# Minibinder substitutions against a PTS EIIA type-4 domain-containing protein

The target is a PTS EIIA type-4 domain-containing protein from Bacteria candidate phyla.

Target sequence, possibly a single domain of the protein: MIYGIFTGHSNFALNAVESVEKIIGVQDNYSIVSNKELSSEDIFKTFQDILTENVKELHVFIFIDFYGSSISLPSMRIKQMYDSKVTLVFGYNMPMLLDFFIHRDKKNPLELQSKLIEVGRMGIR

Starting binder sequence: MIARFRREFKAIKAETLDFAANNDFRSKAGKKQLRKFKKRLSKLFNEAVDYFIAKEDEFPHDGEPEASKLGITGNDLALAMLDIKQFITDLLNQ

This is the structural model for those sequences.
């Protein structure tokens, strides 16, 4: 099972995942992180808490709303620390999230990452 | 500071690629050298990321043009370092 951490500014991540759940039903094994009123250090600690408390032995995908945001570098610190346990995805959309929840049990992390990027780009015309 | 991080990363990258191409990296001594490169890279990564986070925190909003440019610069460098770290890890597992 692959765990998802969906991150973004304001309610972006929350609304995206809630929209997915309205389409394919309630999902589990994910967390929402907003950078609202959080420092880079707070975001980093939030990732650590999730990774130590909620996801024992699960691979983790962290979705960042856009490349170069204030969430990106804390997530790269996490990737540095957790290495192969963590996959980062920068810039996500609805097709990508739908594909993640539908296929995360059927693919290894590298296969899933490659497919998500393809699907996300195909969803932009 | 950014120029120094780029120079040091370029040096570590070049030394690692040259070592892997010209040495028996699978030997005990070769793997020890690869772990030394990985340690140097991890130290530089942490220093650079700390620098960029501190500089980004000087701006009130992510949307500021200078904050956005700085964020992209920091992310490009950090991602490049993570790519080389993965390359070393792959060699160590051979």
């Amino acid at each position: 099972m692959i765990y998802g951490i969906f991150t973004g500014h304001s309610n972006f991540a929350l609304n995206a995942v809630e929209s997915v759940e309205k389409i394919i039903g309630v999902q589990d094994n994910y967390s929402i992180v907003s950078n609202k009123e959080l420092s880079s250090e707070d975001i980093f600690k939030t990732f650590q808490d999730i990774l130590t408390e909620n996801v024992k032995e699960l691979h983790v995908f962290i979705f960042i709303d856009f490349y170069g945001s204030s969430i990106s570098l804390p997530s790269m610190r996490i990737k540095q620390m957790y290495d192969s346990k963590v996959t980062l995805v920068f810039g996500y959309n609805m097709p990508m999230l739908l594909d993640f929840f539908i296929h995360r049990d059927k693919k290894n992390p590298l296969e899933l990452q490659s497919k998500l990027i393809e699907v996300g780009r195909m969803g932009i015309r | 500071m950014i120029a120094r991080f780029r120079r040091e990363f370029k040096a570590i990258k070049a030394e690692t690629l040259d070592f892997a191409a010209n040495n028996d990296f699978r030997s005990k001594a070769g793997k020890k050298q690869l772990r030394k490169f990985k340690k140097r890279l991890s130290k530089l990564f942490n220093e650079a990321v700390d620098y960029f986070i501190a500089k980004e925190d000087e701006f009130p909003h992510d949307g500021e043009p200078e904050a956005s440019k700085l964020g992209i610069t920091g992310n490009d460098l950090a991602l490049a370092m993570l790519d080389i770290k993965q390359f070393i890890t792959d060699l160590l597992n051979q």

All structures and effects on binding described here are computed predictions, not measurements.

## F45A and D76V

Combining F45A in helix 2 with D76V in helix 3 is predicted to be severely damaging relative to the starting binder, which remains the reference. Binder F45 lies against target M76 and Q80, while binder D76 hydrogen-bonds to target Y67. Alanine removes the aromatic ring and valine cannot form a side-chain hydrogen bond. The variant cannot be placed reliably on the target, and either substitution could be responsible.

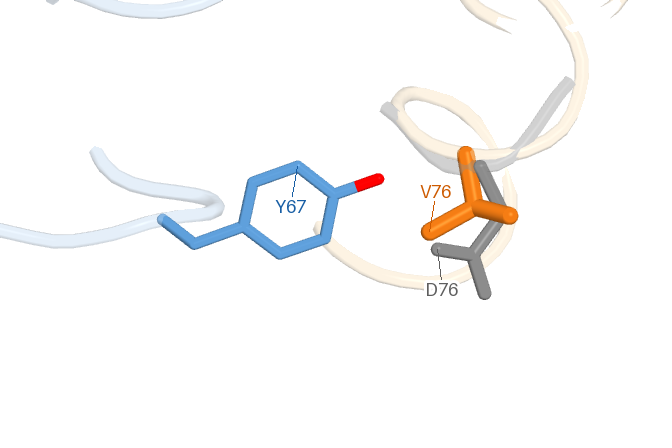
D76V beside target Y67, with the variant laid onto the earlier design's pose, the old side chain in gray, the new one in orange and the target in blue. Here and below, any dashes link polar atoms that lie close in one sampled model; the text follows the consensus of the predictions, so the two can differ.

## D62E

The loop substitution D62E is predicted to boost binding. Aspartate already hydrogen-bonds to target H9 and S70, including the serine's backbone. Glutamate keeps these bonds and also rests against H9, suggesting that its extra methylene lets the carboxylate reach this polar site more comfortably. Elsewhere, binder I72 gains contact with target Y67. This variant becomes the reference.

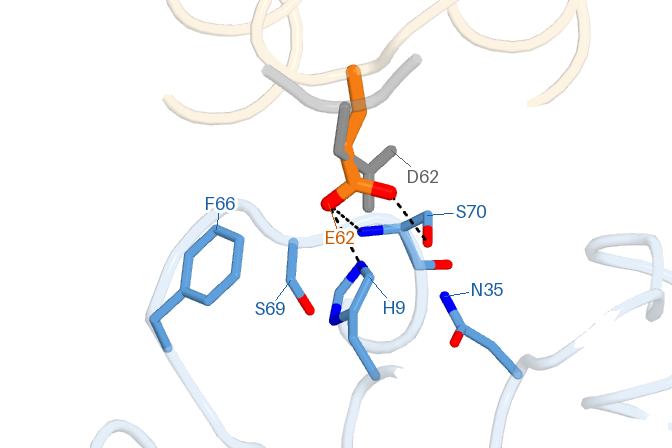
D62E with target H9, N35, F66, S69 and S70.

## F52K

With F52K in helix 2, the design is far less likely to bind, by the model. The phenylalanine only grazes target L73, yet the lysine variant has no dependable placement. So light a contact does not explain the result, though the ring may support the binder's own fold. F52 stays.

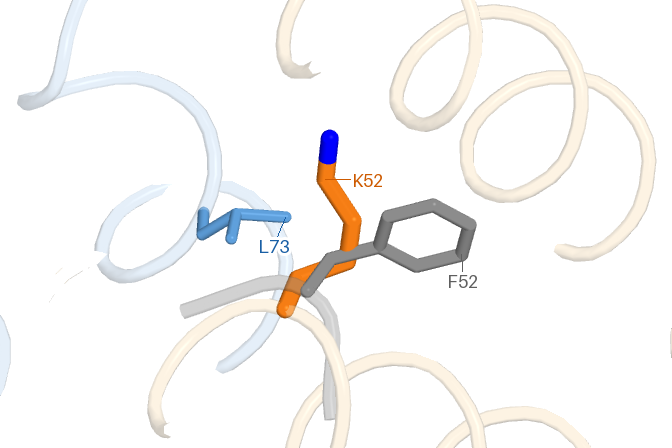
F52K next to target L73.

## F52R

F52R is predicted to diminish binding sharply. Arginine makes fuller contact with target L73 than phenylalanine does, but the binder shifts: its V49, I53 and I72 lose touch with target L73, S40 and Y67, respectively. Together with F52K, this suggests that a flexible, positive side chain is a poor replacement for the nonpolar ring. The reference is unchanged.

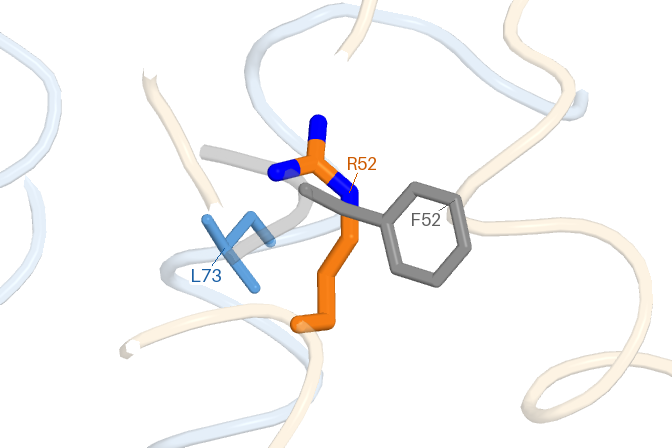
F52R next to target L73.

## S68R

S68R, in helix 3, is predicted to be advantageous. Serine has no consistent partner on the target, whereas the longer arginine just reaches target F66. Binder N46 gains a hydrogen bond to target Q80, while binder N75 loses bonds to target Y67 and G68. These mixed changes do not clearly account for the gain. R68 joins E62 in the reference.

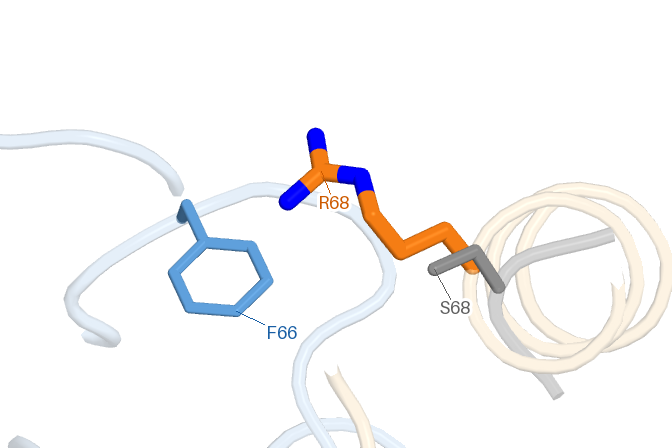
S68R near target F66.

## E62A and N75E

Pairing E62A in the loop with N75E in helix 3 makes the design much less likely to bind, by the model. Alanine gives up the hydrogen bonds to target H9 and S70. Binder N75 bonds to target S72 and sits against target Y67 and M76, but glutamate only skims that surface. Both sites lose contacts, so neither substitution can be singled out, and neither is kept.

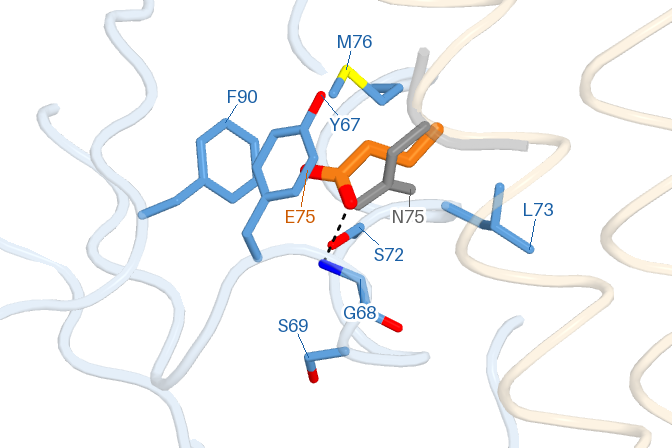
N75E among target Y67, G68, S69, S72, L73, M76 and F90.

## A78L

A78L in helix 3 is predicted to boost binding. Alanine scarcely reaches target L73 and M76, while leucine settles against M76, plausibly filling space over this hydrophobic part of the target helix. Nearby contacts rearrange: binder F52 now lies against target L73, and binder D50 loses its salt bridge to target R77. L78 is carried forward.

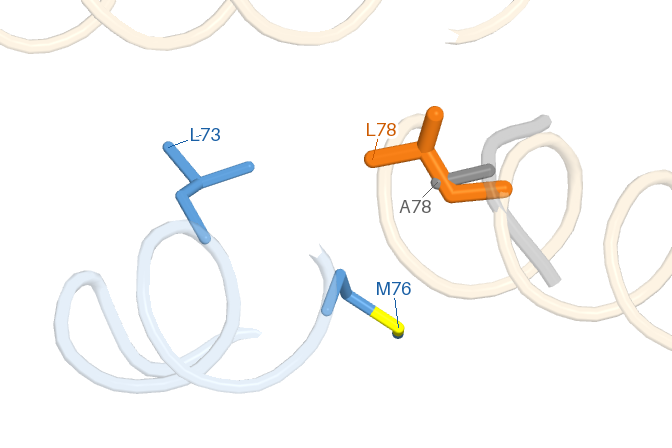
A78L with target L73 and M76.

## K85Q

K85Q in helix 3 is predicted to be tolerated, with essentially no change in binding. Both side chains lie along target Q80 and hydrogen-bond to its backbone, so the positive charge appears dispensable. Added contacts elsewhere, including a hydrogen bond from binder T89 to target D83, bring no clear benefit. The reference keeps K85.

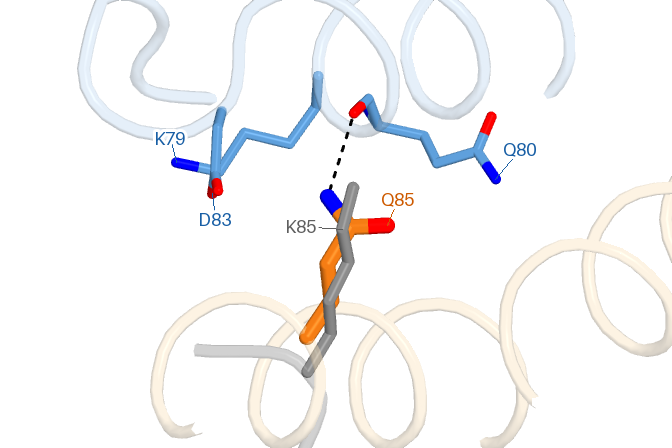
K85Q with target K79, Q80 and D83.

## G71L and K85Q

Together, G71L and K85Q in helix 3 make the design more likely to bind, by the model. Glycine only brushes target G68, whereas leucine covers target G68, S70 and L73. Binder Q85 keeps the backbone bond and adds hydrogen bonds to target Q80 and D83, and binder K38 forms a salt bridge with that aspartate. Since K85Q alone is neutral, leucine's added surface is the likelier cause, although the substitutions may cooperate. Both enter the reference.

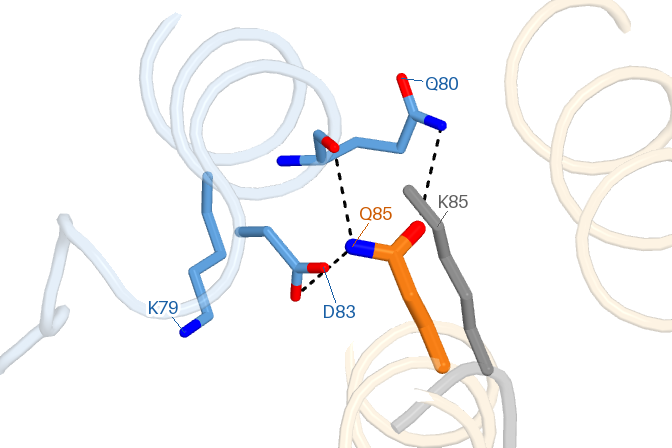
K85Q in the paired variant, with target K79, Q80 and D83.

## L79E

L79E in helix 3 is predicted to leave binding about the same. Leucine touches target Y67, M76 and F90. Glutamate loses the methionine contact but stays against F90 and hydrogen-bonds to Y67, so a polar bond may offset the lost hydrophobic surface. The reference retains L79.

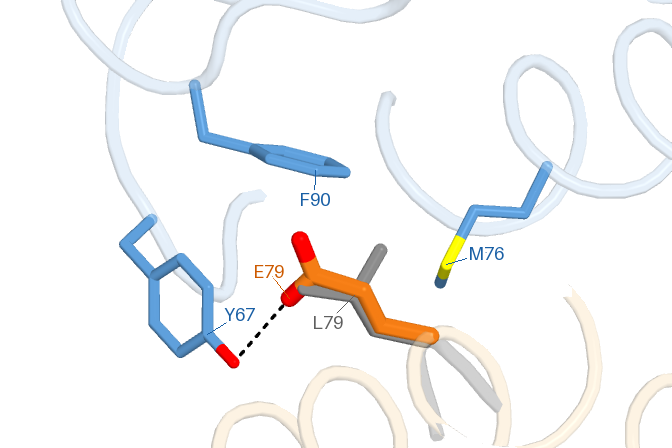
L79E among target Y67, M76 and F90.

## R68V

R68V in helix 3 is predicted to diminish binding. In the current reference, the arginine hydrogen-bonds to the backbone of target G68. Valine is short, has no side-chain donor and makes no lasting target contact, which probably explains the decline. The substitution is not kept.

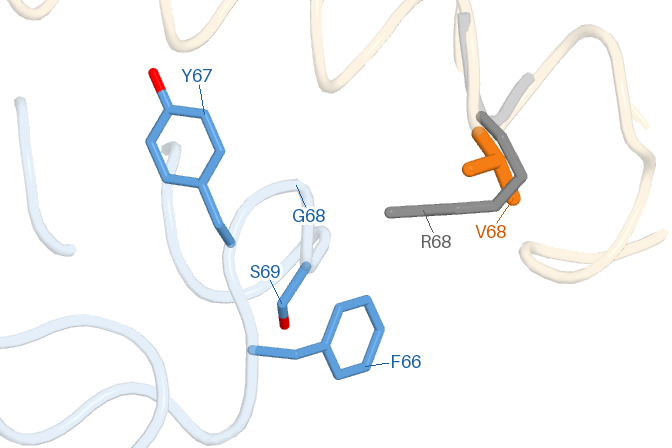
R68V with target F66, Y67, G68 and S69.

## R68Y and N75L

The helix 3 pair R68Y and N75L is predicted to be highly damaging. Tyrosine trades arginine's bond to the target G68 backbone for one to the target Y67 backbone, and leans on target F66. Leucine stays in contact with the target but cannot reproduce asparagine's hydrogen bonds to target G68 and S72. Covering those polar groups without a partner may be costly, but the effect of N75L is not isolated. Neither substitution is adopted.

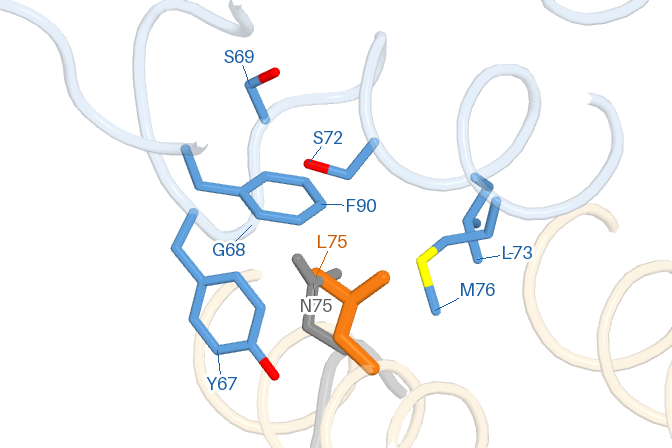
N75L among target Y67, G68, S69, S72, L73, M76 and F90.

## L82Q

The L82Q variant, altered in helix 3, is less likely to bind, by the model. Leucine nestles against target M76, K79 and Q80, all of which offer nonpolar side-chain carbons. Glutamine keeps the lysine contact and bonds to the M76 backbone, apparently too little to replace the hydrophobic fit. Binder L82 stays.

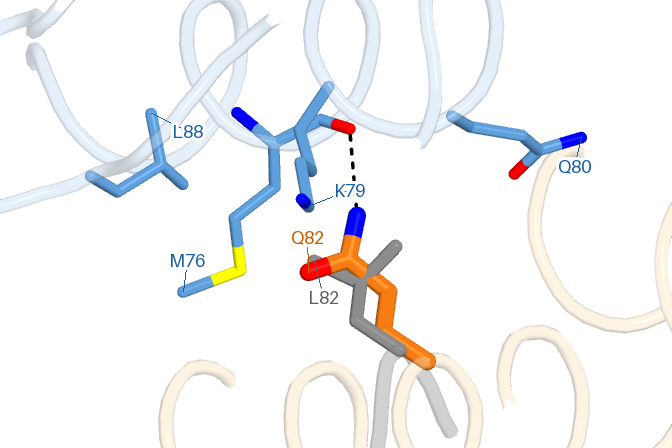
L82Q with target M76, K79, Q80 and L88.

## E62N

In the binder's loop, E62N is predicted to be damaging. Glutamate's hydrogen bonds to target H9 and S70 disappear, leaving asparagine in faint contact with H9. The similarly sized aspartate does make those bonds in the starting binder, so the loss of the carboxylate probably matters beyond the shorter reach. The reference keeps E62.

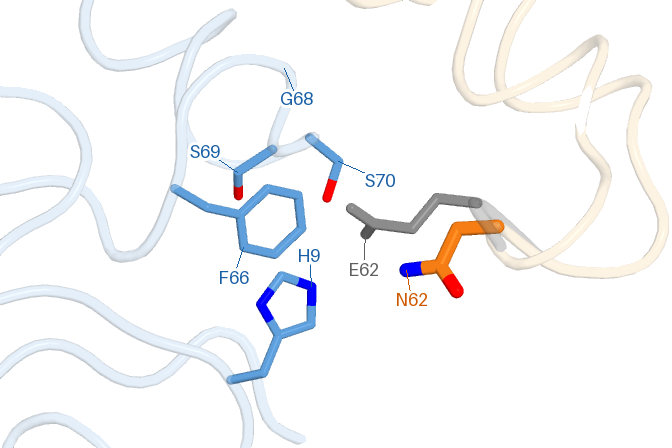
E62N with target H9, F66, G68, S69 and S70.

## R68M

Binding is predicted to diminish with R68M in helix 3. Methionine loses the hydrogen bond to the target G68 backbone and finds no stable contact in its place. As with valine, the side chain lacks a donor, suggesting that length alone cannot stand in for arginine. Binder R68 is retained.

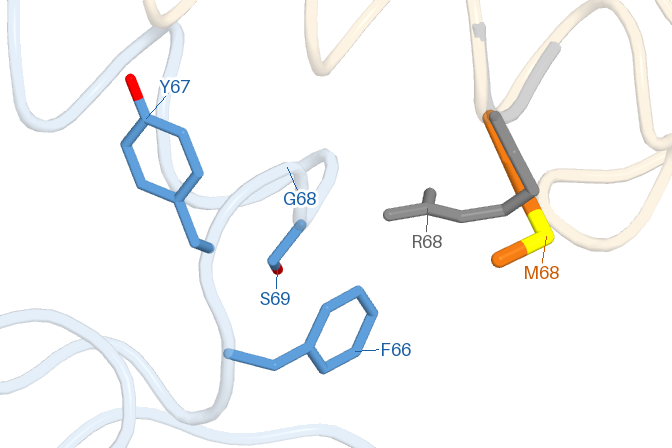
R68M with target F66, Y67, G68 and S69.

## L82R

L82R in helix 3 leaves the design less likely to bind, by the model. Arginine forms a salt bridge with target D83, but gives up leucine's contacts with target M76 and Q80 and brings a positive charge close to target K79. Binder K38 also loses its own bridge to D83. Repulsion and lost nonpolar contact seem to outweigh the new pairing, and the reference stands.

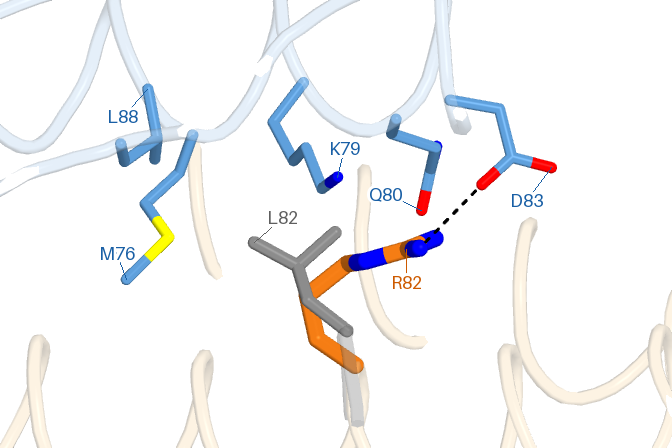
L82R with target M76, K79, Q80, D83 and L88.

## L82I

L82I is predicted to be damaging. Isoleucine still meets target M76 and K79 but no longer Q80, and binder Q85 and Q86 lose hydrogen bonds to target D83 and S84, respectively. Isoleucine branches closer to the backbone than leucine, so shape appears to count here as well as hydrophobicity. Leucine remains in the reference.

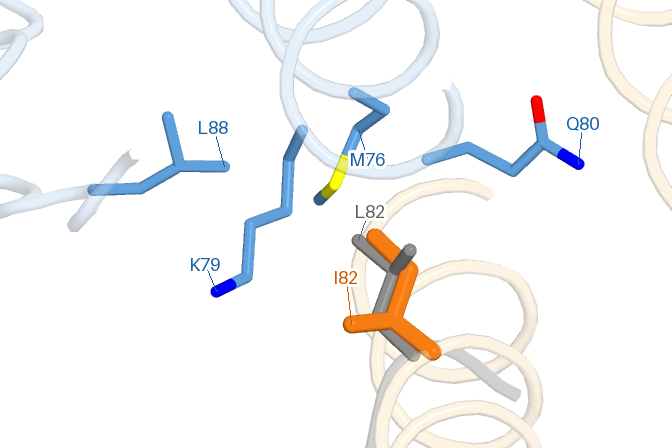
L82I with target M76, K79, Q80 and L88.

## N46K

N46K in helix 2 is predicted to be tolerated, without appreciable gain or loss. In this reference the asparagine makes only glancing contact with target Q80, and lysine does the same, consistent with a peripheral position. The substitution is not carried forward.

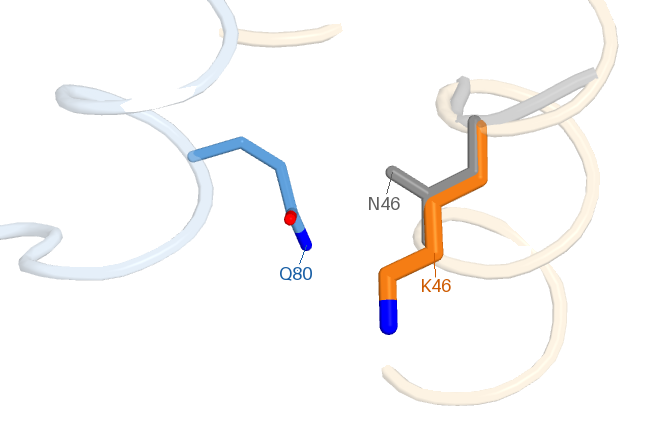
N46K near target Q80.

## The resulting design

The best design overall carries D62E, S68R, G71L, A78L and K85Q. By the model, it is far more likely to bind than the starting binder, and its interface is predicted with confidence.

Final binder sequence: MIARFRREFKAIKAETLDFAANNDFRSKAGKKQLRKFKKRLSKLFNEAVDYFIAKEDEFPHEGEPEARKLLITGNDLLLAMLDIQQFITDLLNQ

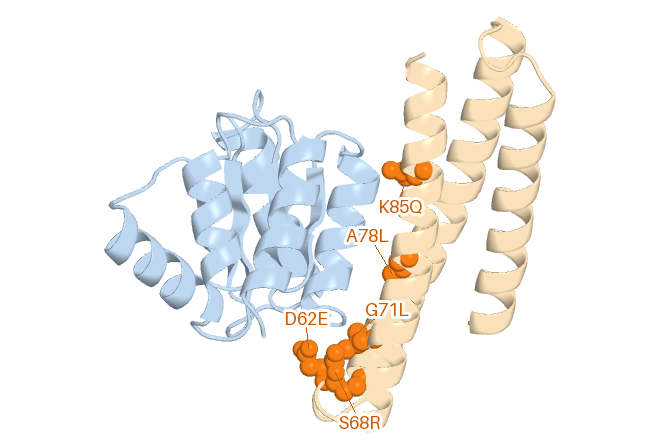
The whole final complex, with the target in pale blue, the binder in pale orange and side chains that differ from the start as orange spheres.

## What this target wants from a binder

The predictions favor hydrophobic coverage of the target helix around L73 and M76. Binder F45, V49, F52 and I53 supply it from helix 2, and leucines at 71, 78 and 82 from helix 3. Position 82 prefers leucine even over isoleucine.

Around this patch, they favor specific polar partners: glutamate at binder position 62 for target H9 and S70, and arginine at 68 for the target G68 backbone. Binder N75 and D76 bond to the target's Y67 to S72 segment, although they, like binder F45, are changed only in pairs, leaving their individual importance uncertain. Binder K38, S42, Q85, Q86 and T89 provide polar contacts around target Q80, D83 and S84.

There is some latitude at binder positions 46, 79 and 85. The predictions argue against a positive charge at 52 or 82, glutamine at 82, valine or methionine at 68, and removal of the carboxylate at 62.